The target is an XRE family transcriptional regulator: MDSASELRERVKTMRRSAMAAALRNINLHVFKSKASAKQLSEYVADRLEVEPIEVRLWLIGEGVPESHVAGLLAVLNENSVWARHQLLPSERLAKAYEEDLYA

The starting design is a 93-residue minibinder: MSNLSKEELRALLKKAAPKIEKALEESEGKSNEEVVKEIIEILSDFAFELINSSPSVASVLDSPEFQELVSAVKKLNKKERAALAKLVRKALQ

In silico complex, binder last:
Amino acid sequence: MDSASELRERVKTMRRSAMAAALRNINLHVFKSKASAKQLSEYVADRLEVEPIEVRLWLIGEGVPESHVAGLLAVLNENSVWARHQLLPSERLAKAYEEDLYA
Amino acid sequence: MSNLSKEELRALLKKAAPKIEKALEESEGKSNEEVVKEIIEILSDFAFELINSSPSVASVLDSPEFQELVSAVKKLNKKERAALAKLVRKALQ
Repeated sequence: MDSASELRERVKTMRRSAMAAALRNINLHVFKSKASAKQLSEYVADRLEVEPIEVRLWLIGEGVPESHVAGLLAVLNENSVWARHQLLPSERLAKAYEEDLYA
Repeated sequence: MSNLSKEELRALLKKAAPKIEKALEESEGKSNEEVVKEIIEILSDFAFELINSSPSVASVLDSPEFQELVSAVKKLNKKERAALAKLVRKALQ
């Protein structure tokens, strides 16, 4: 696998992890960690005006798309402090993290 | 990928596979969109369970094998339903 392909996969992984962390955070603060996947996906989807299946796809796919980052940040920041780069890490950040982890 | 991540993927697929096989067996008369949605819901239900109750193993969702499965499901058509069922069954070995 070439370096460019590996970096792209790292960025996707970081975005997926960020989406997982975002959903856990919302579950914790809104549902006391008791929401089902259905409840959580419907809650987020309603707030972002998307279909619940799209939220489910973000979790198992490539994280939140750029078009919905602001909306998801608004939901998260009702009870937390999140920044855009925590949901959409850059390729430069992914490269720096990889060098520390796999030297 | 570590050996632990591969074992964790197999554990997830063992829980998900019977439901996926049932959805595929009951897919006669359903549109591709309905079948794909059902399988995405099954996979994401287990993904959600992992991130809430076992976050240290949620990295299994990052495995190339899991992501290839997600991609195959998203591209699923009627002719490929039997191939997906076979792939899921093989993953249980």

The site is mostly helical. It combines the target's nonpolar A20, L23, A37, L40, I53, L57, L59 and I60 with its arginines R16, R24 and R56. Binder helix 2 runs across this surface, while helices 3 and 4 meet the target around R16 and I60. All structures and binding effects described here are computed predictions, not laboratory measurements.

Each design adds mutations to the parent, the best binder so far. Mutations always refer to the binder, and because they come in groups, their individual effects can only be inferred.

## Design 1

The mutations are L43A, A47K, D62N and Q67R. In the parent, L43 grazes target I60, A47 rests on target L59, D62 forms a salt bridge with target R16, and Q67 hydrogen-bonds to R16 and the I60 backbone.

Predicted binding is greatly reduced, and no reliable pose emerges. Removing an acid and adding a positive charge beside target R16 may turn attraction into repulsion.

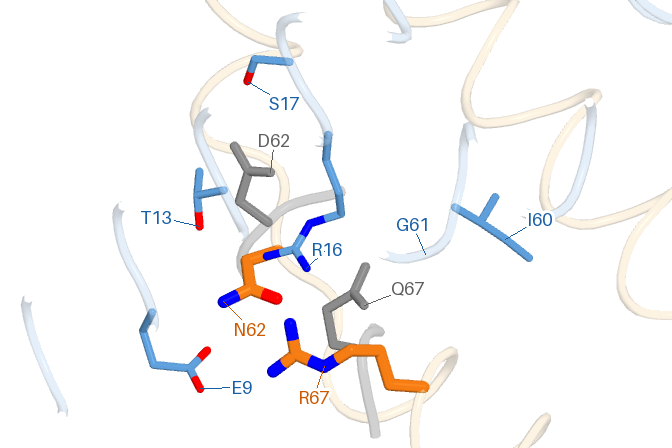
Q67R and D62N near target T13, R16 and I60, with old side chains gray, new ones orange and target residues blue. Dashes in these pictures mark polar contacts in a single prediction; some don't hold up in repeat predictions, and the text doesn't count them.

## Design 2

Here I40L, E41F, F48Y and L61I come together. Beforehand, I40 touches target I53, L57 and I60, E41 meets target R56, F48 lies against target S36, A37, L40 and L59, and L61 brushes target R16.

The modelled interaction gets much weaker. Binder Y48 hydrogen-bonds to the target backbone at V55 and R56, but binder L40 reaches only target L57. The new bonds may not repay the lost packing.

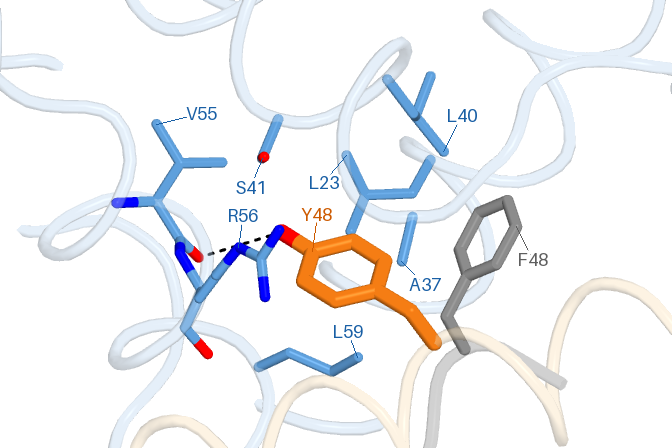
F48Y among target L23, L40, V55, R56 and L59.

## Design 3

K37H, L43M, D62E and Q67I alter residues that contact target I53 (position 37), I60 (43 and 67) and R16 (62 and 67).

This set is predicted to be very harmful. Binder E62 and I67 still touch the target, but the salt bridge and glutamine hydrogen bonds are gone. New backbone hydrogen bonds from binder S54 and L61 apparently cannot replace them.

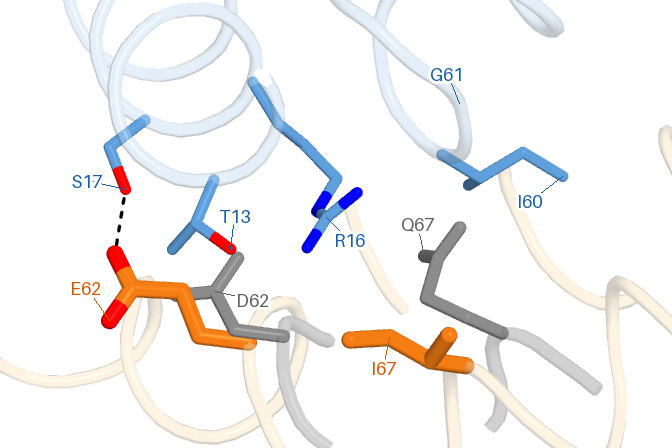
D62E and Q67I beside target T13, R16 and I60.

## Design 4

This design carries I40L, S44P, L61F and Q67R. Originally, I40 sits against target I53, L57 and I60, S44 hydrogen-bonds to target R56, and L61 and Q67 border target R16.

Predicted binding is far weaker, with the binder's placement uncertain. Proline lacks serine's hydroxyl and may also distort helix 2.

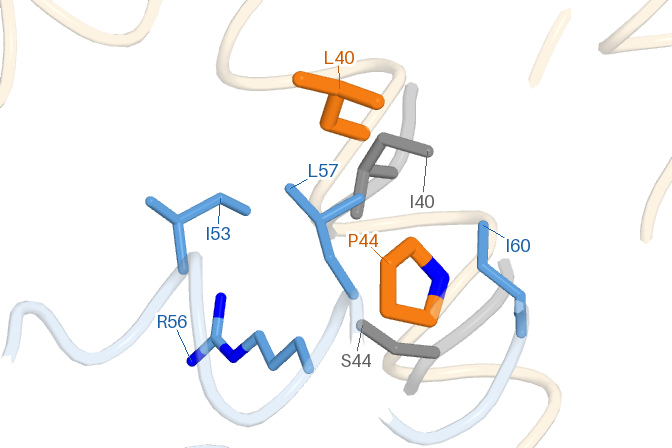
I40L and S44P with target I53, R56, L57 and I60.

## Design 5

E41A and L43F change residues next to target R56 and I60, respectively, while D62L and Q67E change the polar partners of target R16.

Together they are predicted to diminish binding sharply. There is no dependable pose to inspect, but leucine cannot form a salt bridge, and glutamate cannot normally donate glutamine's hydrogen bond to the target backbone.

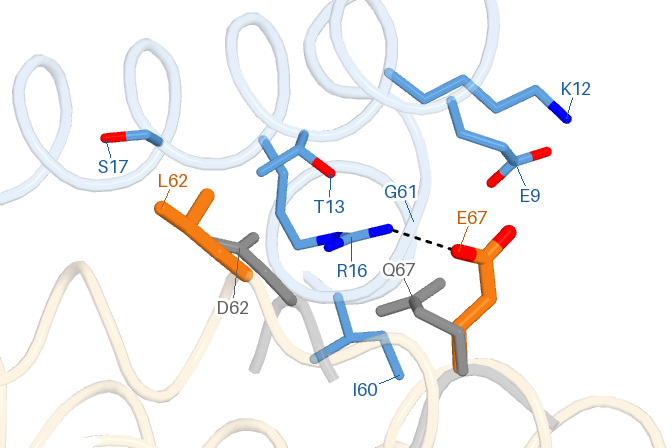
D62L and Q67E near target T13, R16 and I60.

## Design 6

K37Y, I40A, S44G and L61A replace residues that meet target I53 (positions 37 and 40), R56 (44) and, lightly, R16 (61).

The modelled interaction becomes far weaker, and no clear arrangement results. Shorter side chains probably give up packing, and glycine may loosen the helix.

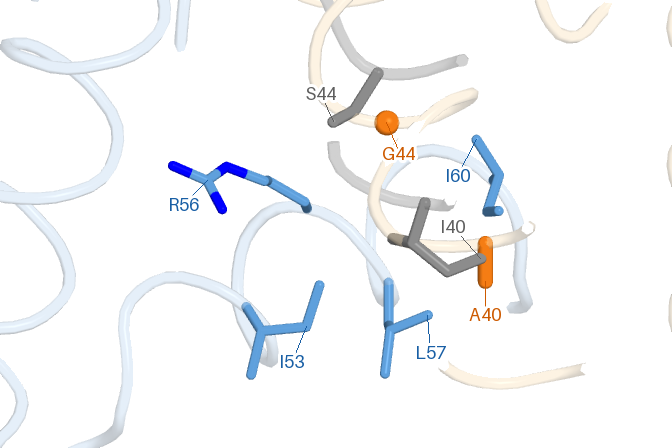
I40A and S44G facing target I53, R56, L57 and I60.

## Design 7

Next come I40T, E41D, F48Y and D62E. In that order, the original residues touch the target around L57, R56, L40 and R16.

Predicted binding is much reduced, leaving the new contacts undefined. The substitutions look mild, but threonine brings polarity to a nonpolar patch, and changing an acid's length may misplace its charge.

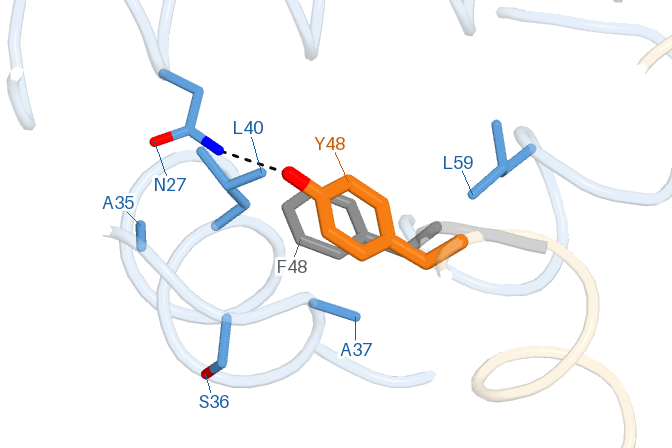
F48Y with target N27, A35, S36, A37, L40 and L59.

## Design 8

I40L, F48Q, I51Y and F66Y all change nonpolar residues. The parent's I40 and F66 contact target I60, F48 and I51 share target L59, and I51 also reaches target A20 and R24.

The combination is predicted to be strongly harmful and gives no trustworthy pose. Trading the ring at position 48 for a polar amide plausibly costs hydrophobic burial.

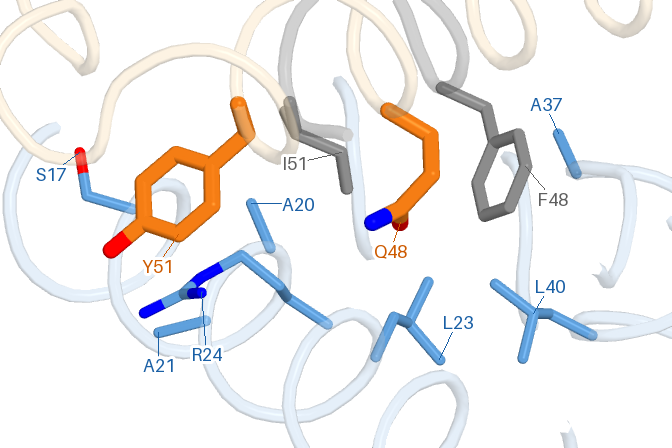
I51Y and F48Q near target A20, L23, R24 and L40.

## Design 9

The mutations are K37Y, D45T, P55W and K74M. Binder D45 pairs its charge with target R56, while K37, P55 and K74 lean on target I53, R24 and L57, respectively.

A large reduction in predicted binding follows. Binder Y37 and M74 keep their partners, but W55 has no lasting contact. T45 touches target A37 and hydrogen-bonds to R56, probably a poor substitute for the salt bridge.

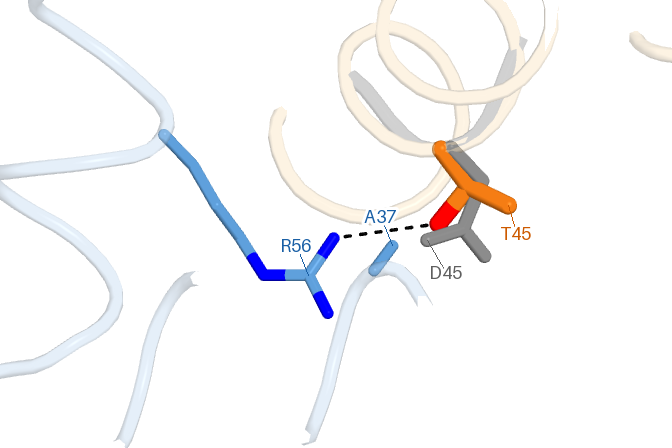
D45T beside target A37 and R56.

## Design 10

M1S, E41I, F48W and S54N are made on the starting design, still the parent. E41 contacts target R56, and F48 meets target S36, A37, L40 and L59. M1 and S54 have no stable partner on the target.

Predicted binding is improved, and this design becomes the parent. Binder W48 keeps phenylalanine's contacts, extends to target L23, R24 and N27, and hydrogen-bonds to the target's A35 backbone. Binder I41 adds target I53, although I40 loses target I60. The larger ring and added nonpolar packing are likely contributors, since S1 and N54 stay off the interface.

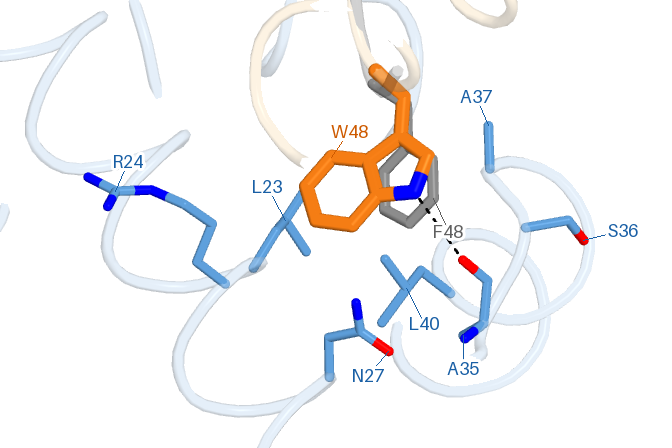
F48W among target L23, R24, N27, A35 and L40.

## Design 11

L43M, W48R, D62P and Q67H replace a light contact with target I60, the ring between target L23 and L40, and the polar partners of target R16.

The modelled interaction weakens greatly, with no reliable pose. Arginine may suit the ring's largely nonpolar surroundings poorly, and proline cannot pair with the charge of target R16.

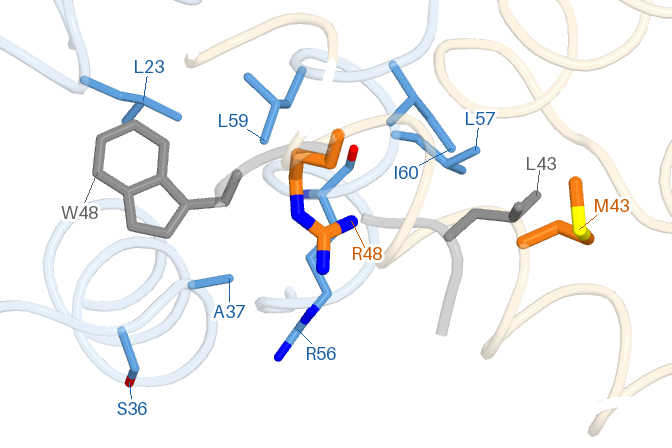
W48R and L43M, overlaid on the parent's pose, near target L23, A37, L59 and I60.

## Design 12

This design introduces I41V, N52T, L61E and F66Y. In the parent, I41 spans target I53 and R56, N52 hydrogen-bonds to target N27, L61 skims target R16, and F66 touches target I60.

Predicted binding is much weaker. Binder V41 no longer reaches target I53, and T52 and E61 make no steady contact. Binder Y66 gains a hydrogen bond to the target's I60 backbone as Q67 loses its own. The losses seem to outweigh new backbone bonds to target R24.

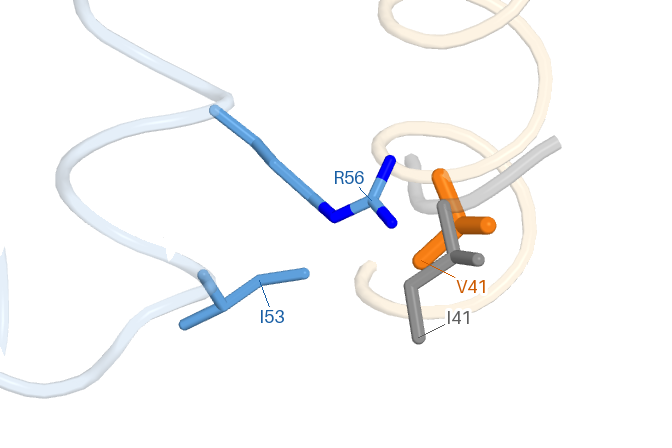
I41V next to target I53 and R56.

## Design 13

L43F, W48F, P55Y and D62M act on residues lying by target I60, L23, R24 and R16, respectively.

These mutations are predicted to diminish binding substantially, and the binder shifts. Binder F43 presses on target I60, but F48 retains only target S36, A37 and L40, and M62 forms no salt bridge. Weakening both regions may explain the shift.

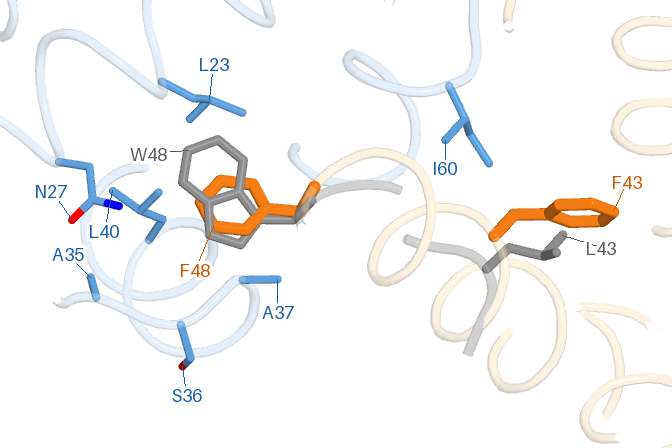
W48F and L43F with target L23, N27, A37, L40 and I60.

## Design 14

Consider K37T, I40K, D45E and Q67V. The parent's K37 and I40 share target I53, D45 pairs with target R56, and Q67 bonds to target R16 and I60.

The predicted effect is very harmful, and the pose is unresolved. Lysine at position 40 would put a positive charge on a nonpolar patch near target R56, a likely penalty.

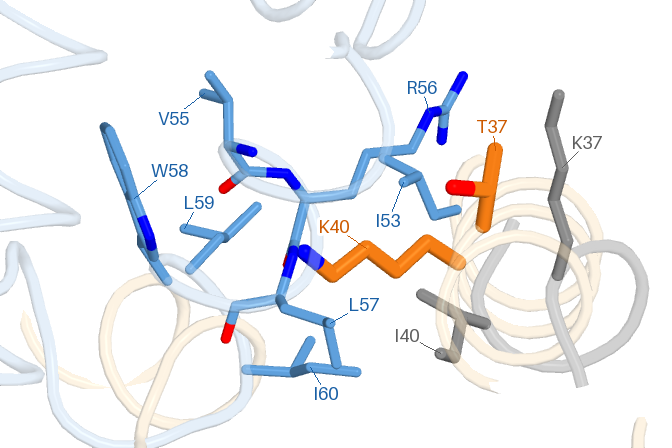
I40K and K37T, overlaid on the parent's pose, near target I53, R56 and L57.

## Design 15

K37L, D45N, I51L and D62E are combined. Beforehand, K37 touches target I53, D45 and D62 pair with target R56 and R16, and I51 nestles against target A20, R24 and L59.

Predicted binding drops steeply. Binder E62 keeps its salt bridge this time, but N45 only hydrogen-bonds to target R56, and L51 reaches only target A20. Charge at 45 and branching at 51 may both matter.

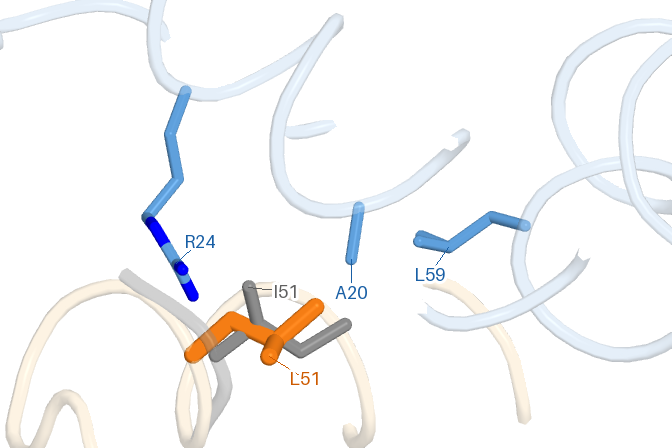
I51L beside target A20, R24 and L59.

## Design 16

V36R, A58V, L69M and A91I fall in binder helices 2, 3, 4 and 5. None of the original residues consistently touches the target.

The set is predicted to boost binding and is carried forward as the parent. Of the new residues, only R36 reaches the target, grazing E54 and L57. Elsewhere, binder I40 gains target R56, L43 settles against target I60, and K74 exchanges target L57 for a salt bridge with target E62, while I41 loses its backbone hydrogen bond. Subtle repacking may be responsible, but the contacts do not single out a mutation.

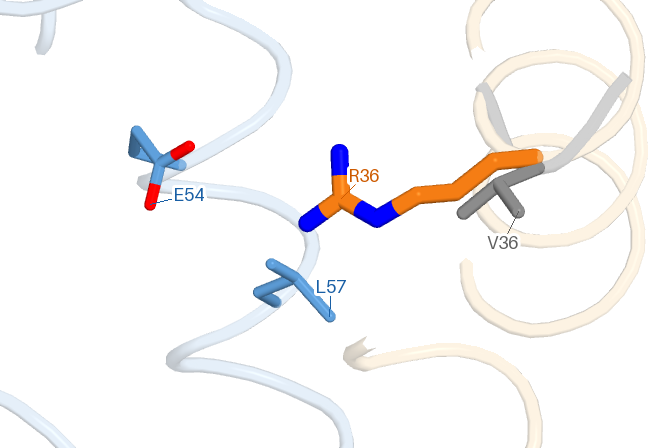
V36R near target E54 and L57.

## Design 17

The mutations are R36N, K37R, L43I and D45I. The parent's R36 brushes target E54 and L57, K37 and L43 touch target I53 and I60, and D45 pairs with target R56.

The modelled interaction gets far weaker, without a well-defined pose. Losing the acid that complements target R56 is a plausible cause.

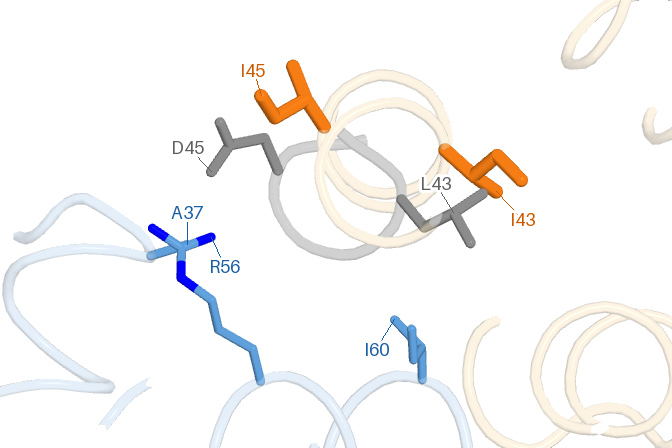
D45I and L43I, overlaid on the parent's pose, with target A37, R56 and I60.

## Design 18

R36K, S44K, D62N and V70T replace residues that lie by target E54, R56, R16 and I60, respectively.

Predicted binding is severely reduced, and the binder cannot be placed with confidence. Adding a positive charge beside one target arginine and removing a negative charge beside another probably both hurt.

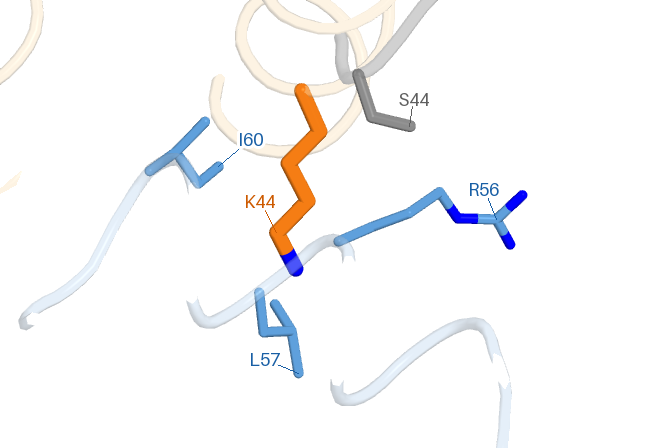
S44K near target R56, L57 and I60.

## What the predictions favor

Design 16 is the best overall, with a confidently modelled interface and far stronger predicted binding than the start. It carries M1S, V36R, E41I, F48W, S54N, A58V, L69M and A91I.

Its sequence is: SSNLSKEELRALLKKAAPKIEKALEESEGKSNEEVRKEIIIILSDFAWELINSNPSVVSVLDSPEFQEMVSAVKKLNKKERAALAKLVRKILQ

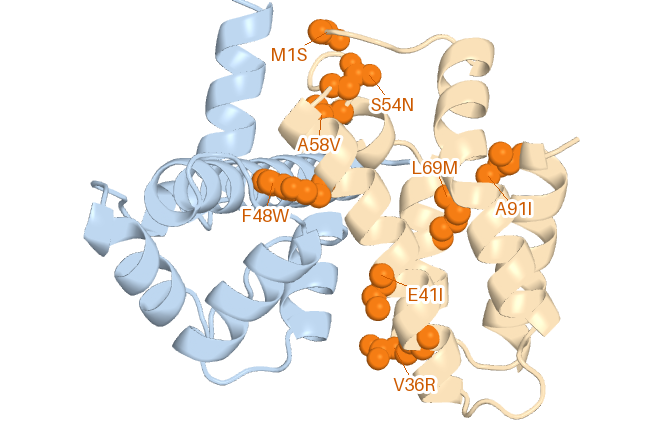
The final complex, with the target pale blue, the binder pale orange and side chains that differ from the start as orange spheres.

The predictions favor a broad nonpolar face on binder helix 2. Tryptophan at 48 covers the target around L23, L40 and L59 while hydrogen-bonding to its A35 backbone. Isoleucines at 40 and 41 cover target I53 and R56, and another at 51 meets target A20, R24 and L59. Binder L43, F66 and V70 gather around target I60.

They also favor matched polar partners: binder S44 and D45 for target R56, D62 and Q67 for target R16, N52 for target N27, and K74 for target E62. Positions outside the direct interface may help these contacts settle.

Although no mutation is tested alone, the predictions argue against neutralizing the acids at 45 and 62, placing positive charges at 44 or 67, using smaller or more polar residues at 40 and 48, and putting proline or glycine in the contacting helices. Even conservative swaps deserve caution, since this surface appears to select for side-chain shape as well as chemistry.